# Minibinder variants against bacterial large ribosomal subunit protein uL11

Target sequence: MAKKVRRVLTLQIKAGTANPAPPVGTALGPQGINIMDFCKAYNEQTKGMDGIVPARITVFEDRSFTFVLKTPPVSDLLRRAAGIPKGSSKNKVQPAGSVSSAQVRQIAEQKLPDLNTTDLAQAMKIVEGSARSMGIEVK

Starting binder, 80 residues: PRPLTESEKKKLIEKLESSKRKDSLYIAFDLADLLYKITGLSRNSDDFRPYQNGWAEIYARYGKDLKEFKRKIREFLLSQ

Folding the sequences together gives this model.
Amino acid sequence: MAKKVRRVLTLQIKAGTANPAPPVGTALGPQGINIMDFCKAYNEQTKGMDGIVPARITVFEDRSFTFVLKTPPVSDLLRRAAGIPKGSSKNKVQPAGSVSSAQVRQIAEQKLPDLNTTDLAQAMKIVEGSARSMGIEVK
Amino acid sequence: PRPLTESEKKKLIEKLESSKRKDSLYIAFDLADLLYKITGLSRNSDDFRPYQNGWAEIYARYGKDLKEFKRKIREFLLSQ
């Protein structure tokens, strides 16, 4: 009999910063899994990465777990590529950045497994649409 | 959960006290690895979950103060 899944949850964690304090500990404590093992594995797998790298965690009935890393949201990737500073608190965005076509392609390649397409050109159009929606110029 | 043996406590405390890590989180990682190695049990064992939860709780409260973190971990280990 295959292991039975008890719960699947996704956590938004900054790469390399998983630790048992809230919110990670608050989300995982009730699941009964080994929080320290998760944090160590996540930090090792995200070593050298930047920004938010979500983890989709599958908890099994025997309190074991697996997880997979998800790609960061397209908006986060675009913001970083355009050089838009984090820490700006606004009711509305004041975009003053641009991305190159090469950066768009790189983001599209990274996001392709998470997008509803297998075609890179289509993925690039999705990323470009997101940039335009955010007011980020594509050069 | 089974009690830690005195030998297991001693090994864990020696690891804690000899650590050159400057970050409480990585001390906690080292101790967790040692715990599994010296006990021989699965990392998913219900027998050791309270120890992991105890370390996680101590980290959450004291992790930014390395001296206090080490003191609290020592107290926790000796109480097991």

The site on uL11 centres on a helix bearing I35, M36, D37, C39 and K40, and on the G32–N34 loop leading into it. The target's N19–P20 loop lies on one flank and its R63–S64 strand on the other. The binder faces this surface with helix 2, helix 3 and the loop between them.

All structures and effects on binding described here are computed by a model, not measured in the laboratory. Each variant makes substitutions in the parent sequence, meaning the best binder so far, and is compared with it. The parent changes only where stated.

1. F29S and Q52W replace the binder's F29, which lies against target M36, C39 and K40, and Q52, which rests on target N34. The result is a large predicted loss. The model cannot place the binder with confidence. Removing the ring may uncover a hydrophobic patch, or tryptophan may crowd the target loop.

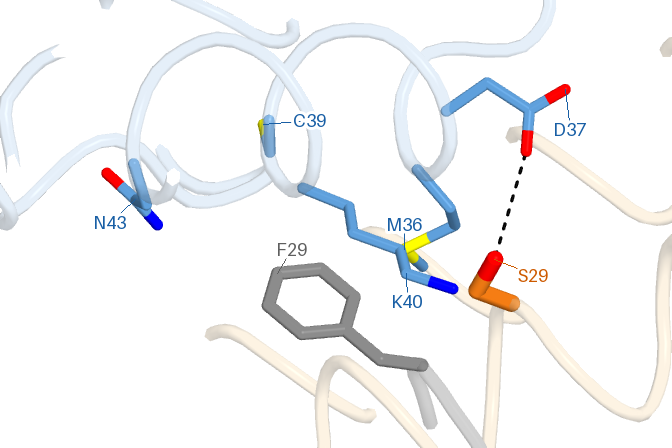
F29S beside target M36, C39 and K40, with the old side chain gray, the new one orange and target residues blue. These views use one predicted model apiece and draw its polar contacts as dashes; the discussion ignores those that don't recur across predictions.

2. A32N changes a helix 2 alanine with no steady contact, and Q52S shortens the helix 3 glutamine on target N34. By the model, this variant is more likely to bind, and it becomes the parent sequence. N32 meets target M36, and S52 hydrogen-bonds to target N34, which binder Y36 releases. Binder N53 now bonds to the backbone of target I33 and I35, suggesting that helix 3 sits closer.

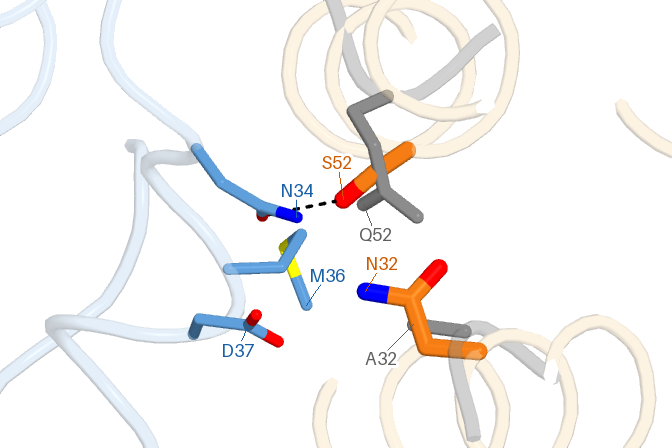
Q52S and A32N with target N34, M36 and D37.

3. N44D alters a loop residue touching target S64. R49I replaces an arginine that bonds to the backbone of target G32 and lies against target R63. The predicted gain is large, and both substitutions enter the parent sequence. D44 still touches S64, I49 fits against target I33, N34 and R63, and binder N32 gains hydrogen bonds to target N34 and D37. Exchanging repulsion between two arginines for nonpolar packing is a plausible cause, though the pair does not isolate it.

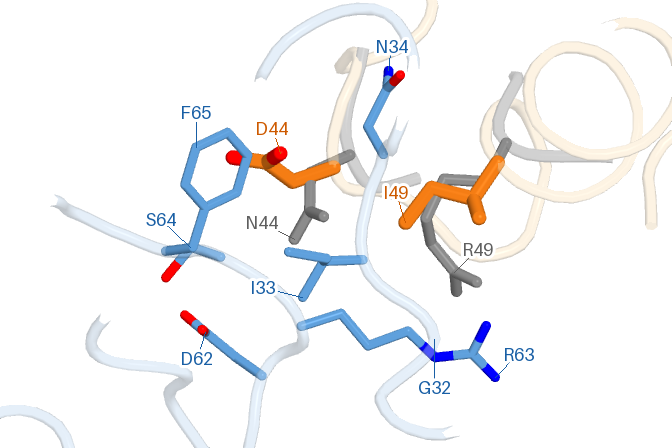
R49I and N44D with target I33, N34, R63 and S64.

4. L25Y and A60Q enlarge two binder residues: L25 touches target N19, and A60 grazes target P20 and A21. The model finds binding much less likely. No reliable complex emerges, so crowding against this target loop is only a guess.

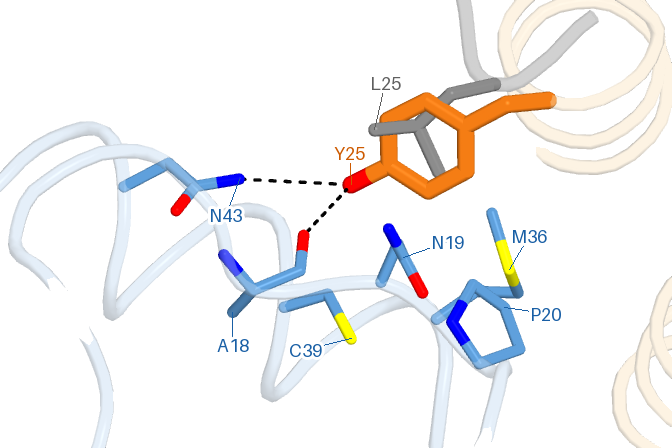
L25Y near target N19, P20 and M36.

5. D44N restores the amide beside target S64, while I49F puts a ring where isoleucine meets target I33, N34 and R63. A predicted loss follows. F49 keeps those partners and adds target G32, and N44 adds R63, but binder N53 loses its bonds to the target backbone. The ring may prop helix 3 away from the target.

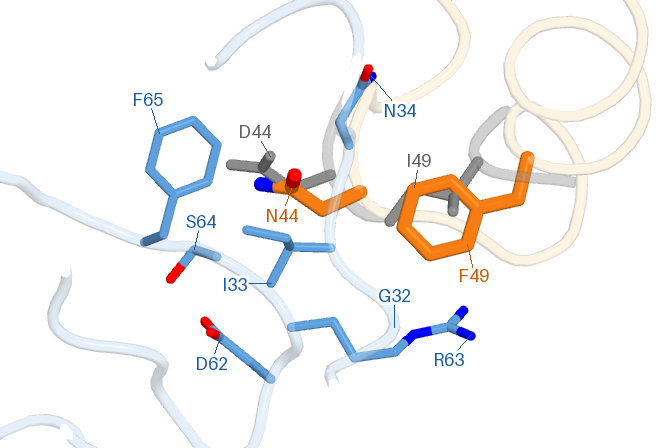
I49F and D44N with target G32, I33, N34, R63 and S64.

6. R2K changes a binder residue with no steady contact, and L25M changes the leucine on target N19. This variant is less likely to bind, by the model. K2 stays out of contact and M25 adds target P20, while binder N32 loses its hold on target N34, M36 and D37. The longer side chain perhaps shifts helix 2.

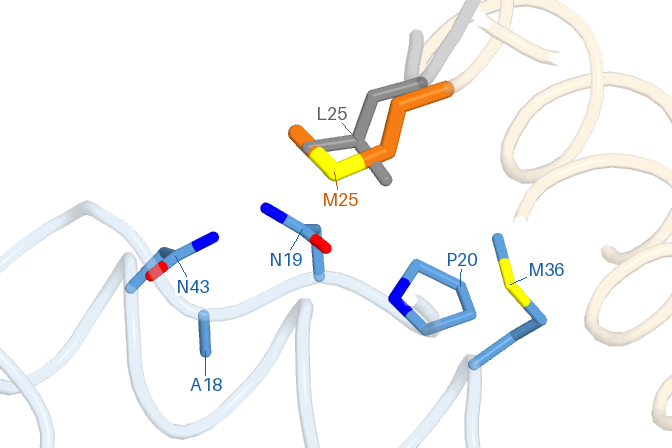
L25M near target N19, P20 and M36.

7. I49E puts a charge in place of the isoleucine on target I33, N34 and R63, and S52H replaces the serine bonded to target N34. Together they give a large predicted loss. E49 forms a salt bridge with R63, but H52 only leans on N34, and the backbone hydrogen bonds involving binder R43 and N53 disappear. The new charge pair seems a poor trade for close packing and hydrogen bonding.

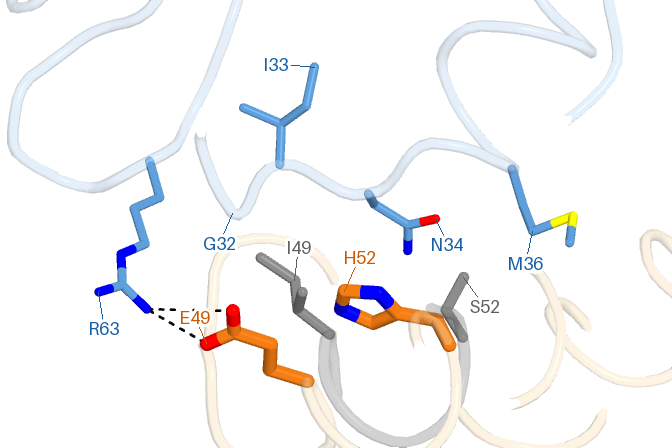
I49E and S52H with target I33, N34 and R63.

8. L25S shrinks the leucine on target N19, and A60W enlarges the alanine just within reach of target P20 and A21. Binding becomes far less likely in the model. W60 lies against target A21 and P22, S25 merely brushes target M36, and binder N32 loses its hydrogen bonds. Either lost leucine packing or added bulk could tilt the binder.

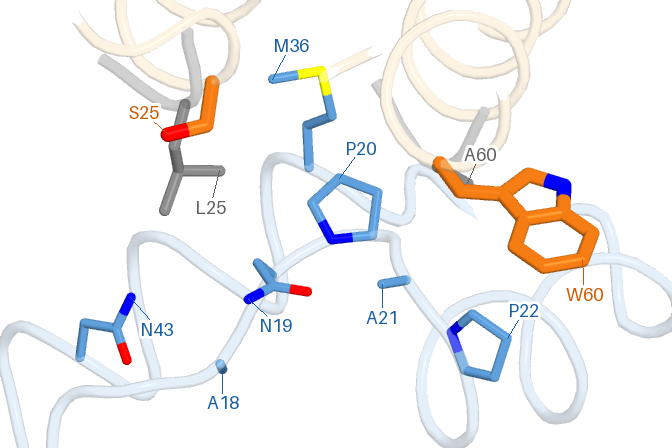
A60W and L25S with target N19, P20, A21 and P22.

9. L25S again removes the leucine beside target N19, now with A56M at a helix 3 alanine tucked against target P20 and M36. The predicted loss is large. The binder's placement is too uncertain to read contacts from; methionine may not fit the alanine's space, but L25S could also be responsible.

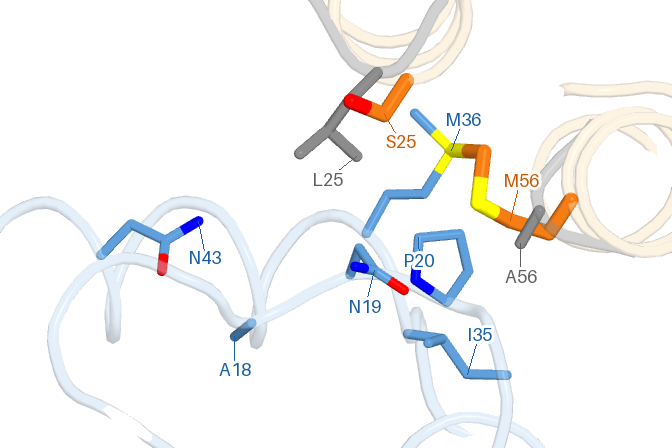
A56M and L25S with target N19, P20, I35 and M36.

10. S52N lengthens the serine bonded to target N34, and N53V replaces the asparagine bonded to the backbone of target I33 and I35. By the model, the pair is much less likely to bind. N52 bonds to both N34 and the I35 backbone, yet V53 makes no lasting contact and binder A56 leaves target M36. Valine's side chain cannot hydrogen-bond, and N52 apparently does not compensate.

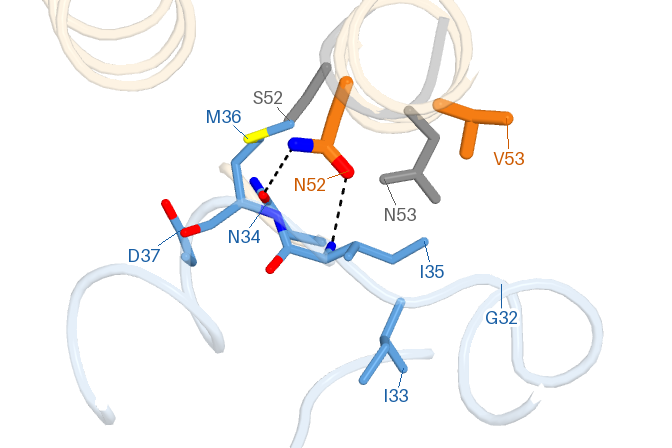
S52N and N53V with target I33, N34, I35 and M36.

11. I38V trims a helix 2 residue with no steady target contact, and D44N neutralises the aspartate on target S64. Predicted binding is essentially unchanged. V38 remains out of contact and N44 keeps S64. Charge at binder position 44 seems unimportant, which points to position 49 as the main cause in variants 3 and 5.

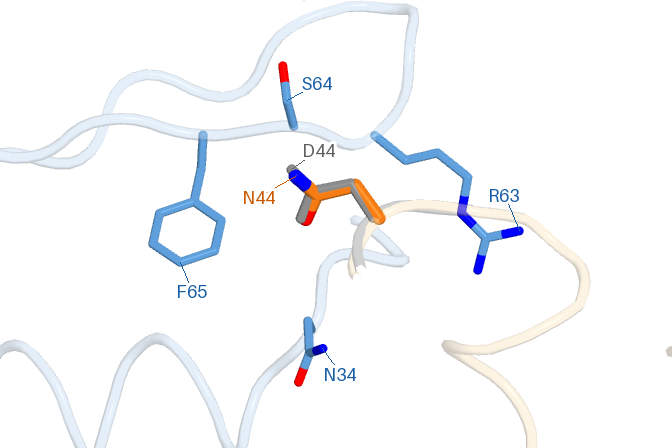
D44N near target R63, S64 and F65.

12. D46Q replaces a loop aspartate salt-bridged to target R63, and I49S shrinks the isoleucine on target I33, N34 and R63. The model predicts a large loss. Q46 has no steady partner, S49 retains only N34, and binder R43 and D44 each lose a contact. Giving up both holds on R63 probably loosens the binder's loop.

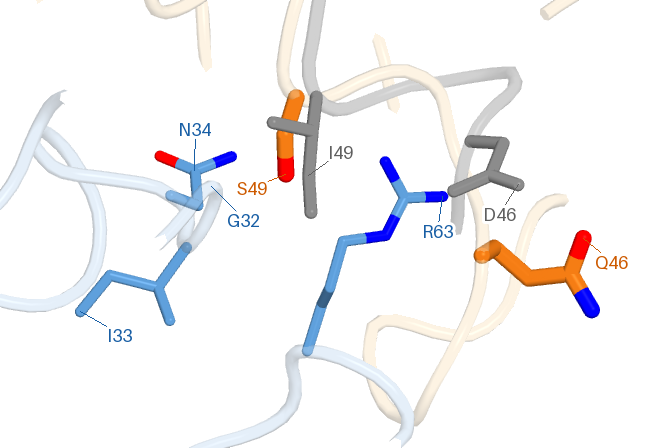
I49S and D46Q with target I33, N34 and R63.

13. F29L exchanges the ring on target M36, C39 and K40 for leucine, while A56V adds a branched side chain against target P20 and M36. This variant is far less likely to bind, by the model. It yields no dependable structure. Both positions stay hydrophobic, so size or shape probably matters at one or both.

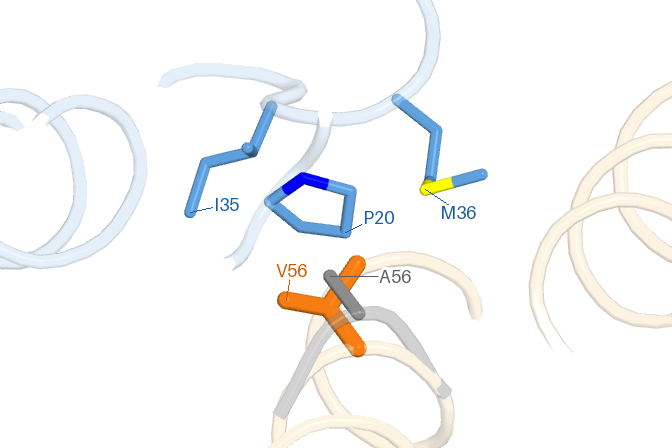
A56V near target P20, I35 and M36.

14. D33E lengthens the binder acid paired with target K40, and I49Q places an amide where isoleucine meets target I33, N34 and R63. A large predicted loss results. E33 keeps the salt bridge, but Q49 only skims the target's G32–N34 loop, and binder N32 loses its hydrogen bonds. Poorer nonpolar packing at 49 is the likelier cause.

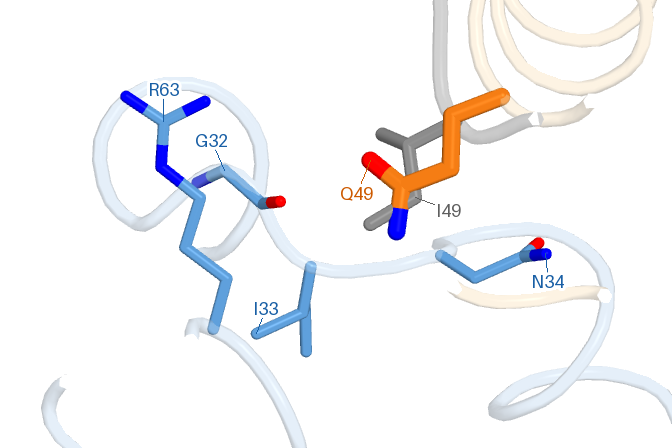
I49Q near target G32, I33, N34 and R63.

15. F29Q and Y59L remove two binder rings, F29 from target M36, C39 and K40, and Y59 from target N19 and P20. The model rates binding much less likely. Q29 scarcely reaches M36 and K40, L59 keeps only P20, and binder L25 slips off N19. The rings probably supply broad surfaces that their replacements lack.

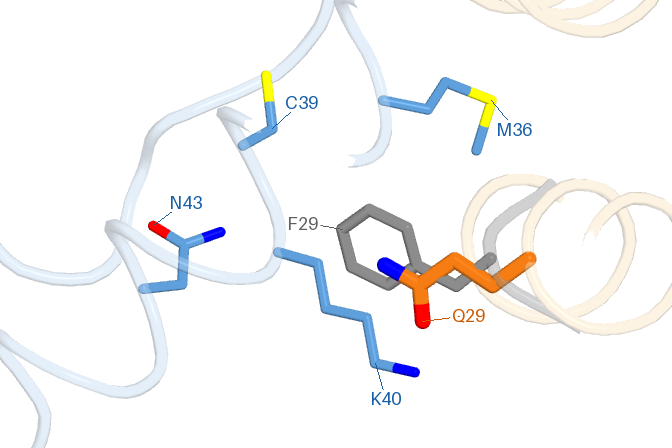
F29Q near target M36, C39 and K40.

16. D33W and D46Y put aromatics in place of the binder acids paired with target K40 and R63, respectively. The variant is about as likely to bind as the parent sequence, by the model, and is not carried forward. W33 has no steady contact, while Y46 lies along R63 and hydrogen-bonds to it. Both salt bridges and binder N32's hydrogen bonds are gone, so they appear dispensable, or else the new contacts offset them.

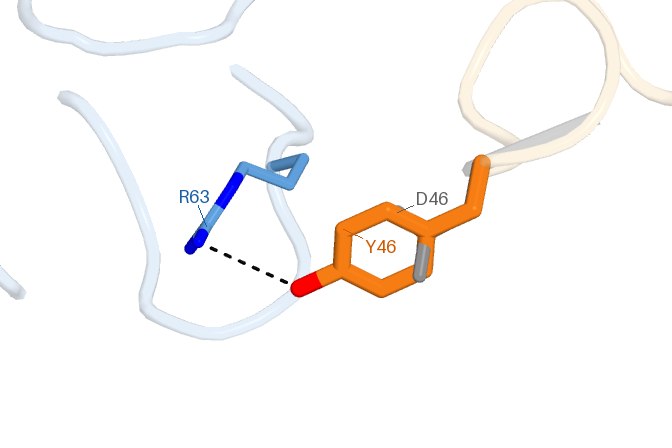
D46Y beside target R63.

17. I49M unbranches the side chain on target I33, N34 and R63, and Y59W enlarges the ring on target N19 and P20. The outcome is a predicted loss. Both positions keep their partners and M49 adds target G32, but binder A28 and N32 leave target M36, and binder N53 stops packing against target I35. The altered shapes may disturb the fit on the target helix.

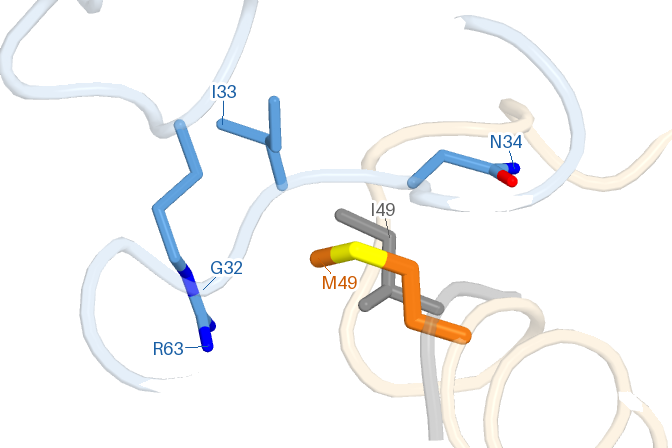
I49M near target G32, I33, N34 and R63.

18. F29Y adds a hydroxyl to the ring on target M36, C39 and K40, and Y59L replaces the tyrosine on target N19 and P20. In the model, binding is less likely. Y29 gives up C39 and bonds to the K40 backbone, while L59 trades N19 for M36. The loss is milder than in variant 15, which shares Y59L, suggesting that a ring suits position 29 better than an amide.

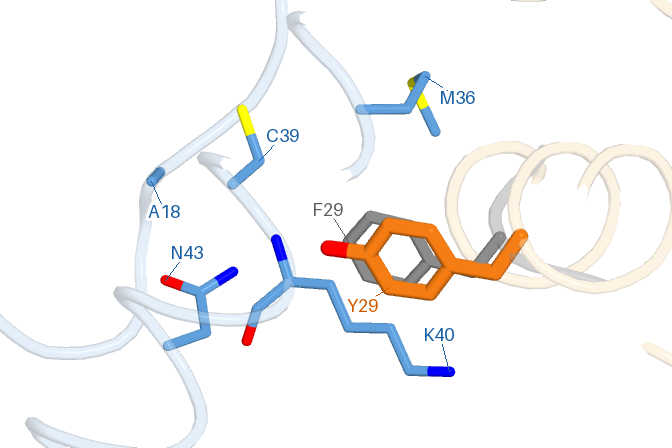
F29Y near target M36, C39 and K40.

19. R43K changes a loop arginine that has a salt bridge to target D37 and a backbone hydrogen bond with target N34. I49L moves the branch of the side chain on target I33, N34 and R63. The pair brings a predicted loss. K43 keeps both interactions, but L49 misses I33 and binder N32 loses its bond to D37. Isoleucine's shape may fit more closely, although lysine could contribute to the loss.

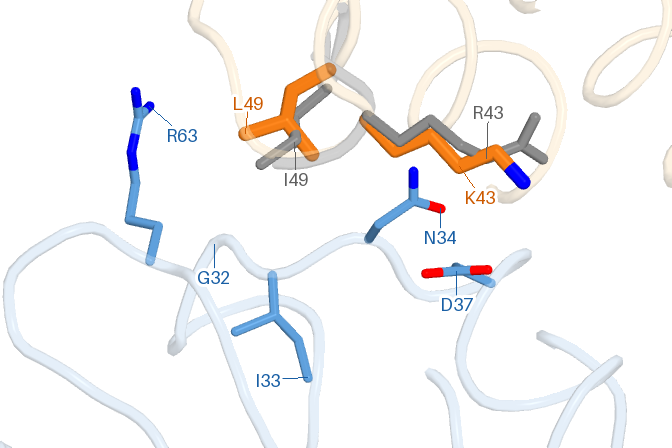
I49L and R43K with target I33, N34, D37 and R63.

The best design overall is variant 3, which carries A32N, N44D, R49I and Q52S and shows a large predicted gain over the start.

Final binder: PRPLTESEKKKLIEKLESSKRKDSLYIAFDLNDLLYKITGLSRDSDDFIPYSNGWAEIYARYGKDLKEFKRKIREFLLSQ

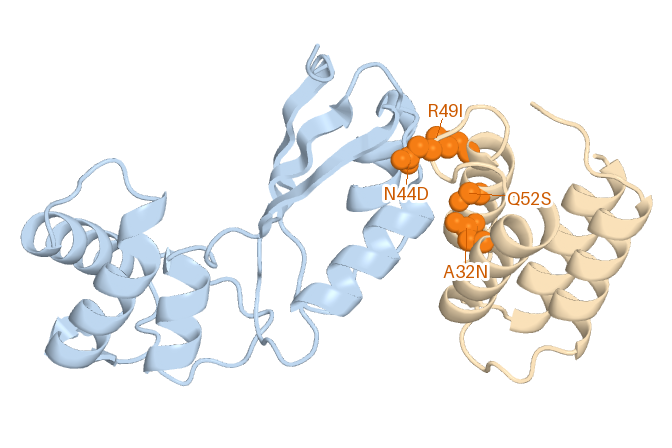
The final complex, with the target pale blue, the binder pale orange and side chains that differ from the start as orange spheres.

The predictions favor a binder that fits closely around the target's G32–M36 stretch. Binder position 49 does best with isoleucine against target I33, N34 and R63. Variants with other hydrophobic residues there fall behind, and those with polar or charged residues fall much further. On helix 3, the favored pairing is a small S52 bonded to target N34 and an N53 amide bonded to the target backbone.

Around this core, the model prefers the binder's F29 ring on target M36, C39 and K40, a small A56 against target P20 and M36, and L25 and Y59 along the target's N19–P20 loop. These preferences come from paired substitutions, so individual shares are uncertain. Binder R43 pairs with target D37, while the acids at binder positions 33, 44 and 46 appear replaceable in some combinations. The predictions argue against arginine at 49 beside target R63, extra bulk at 52, 56 or 60, and removing the ring at 29 or 59.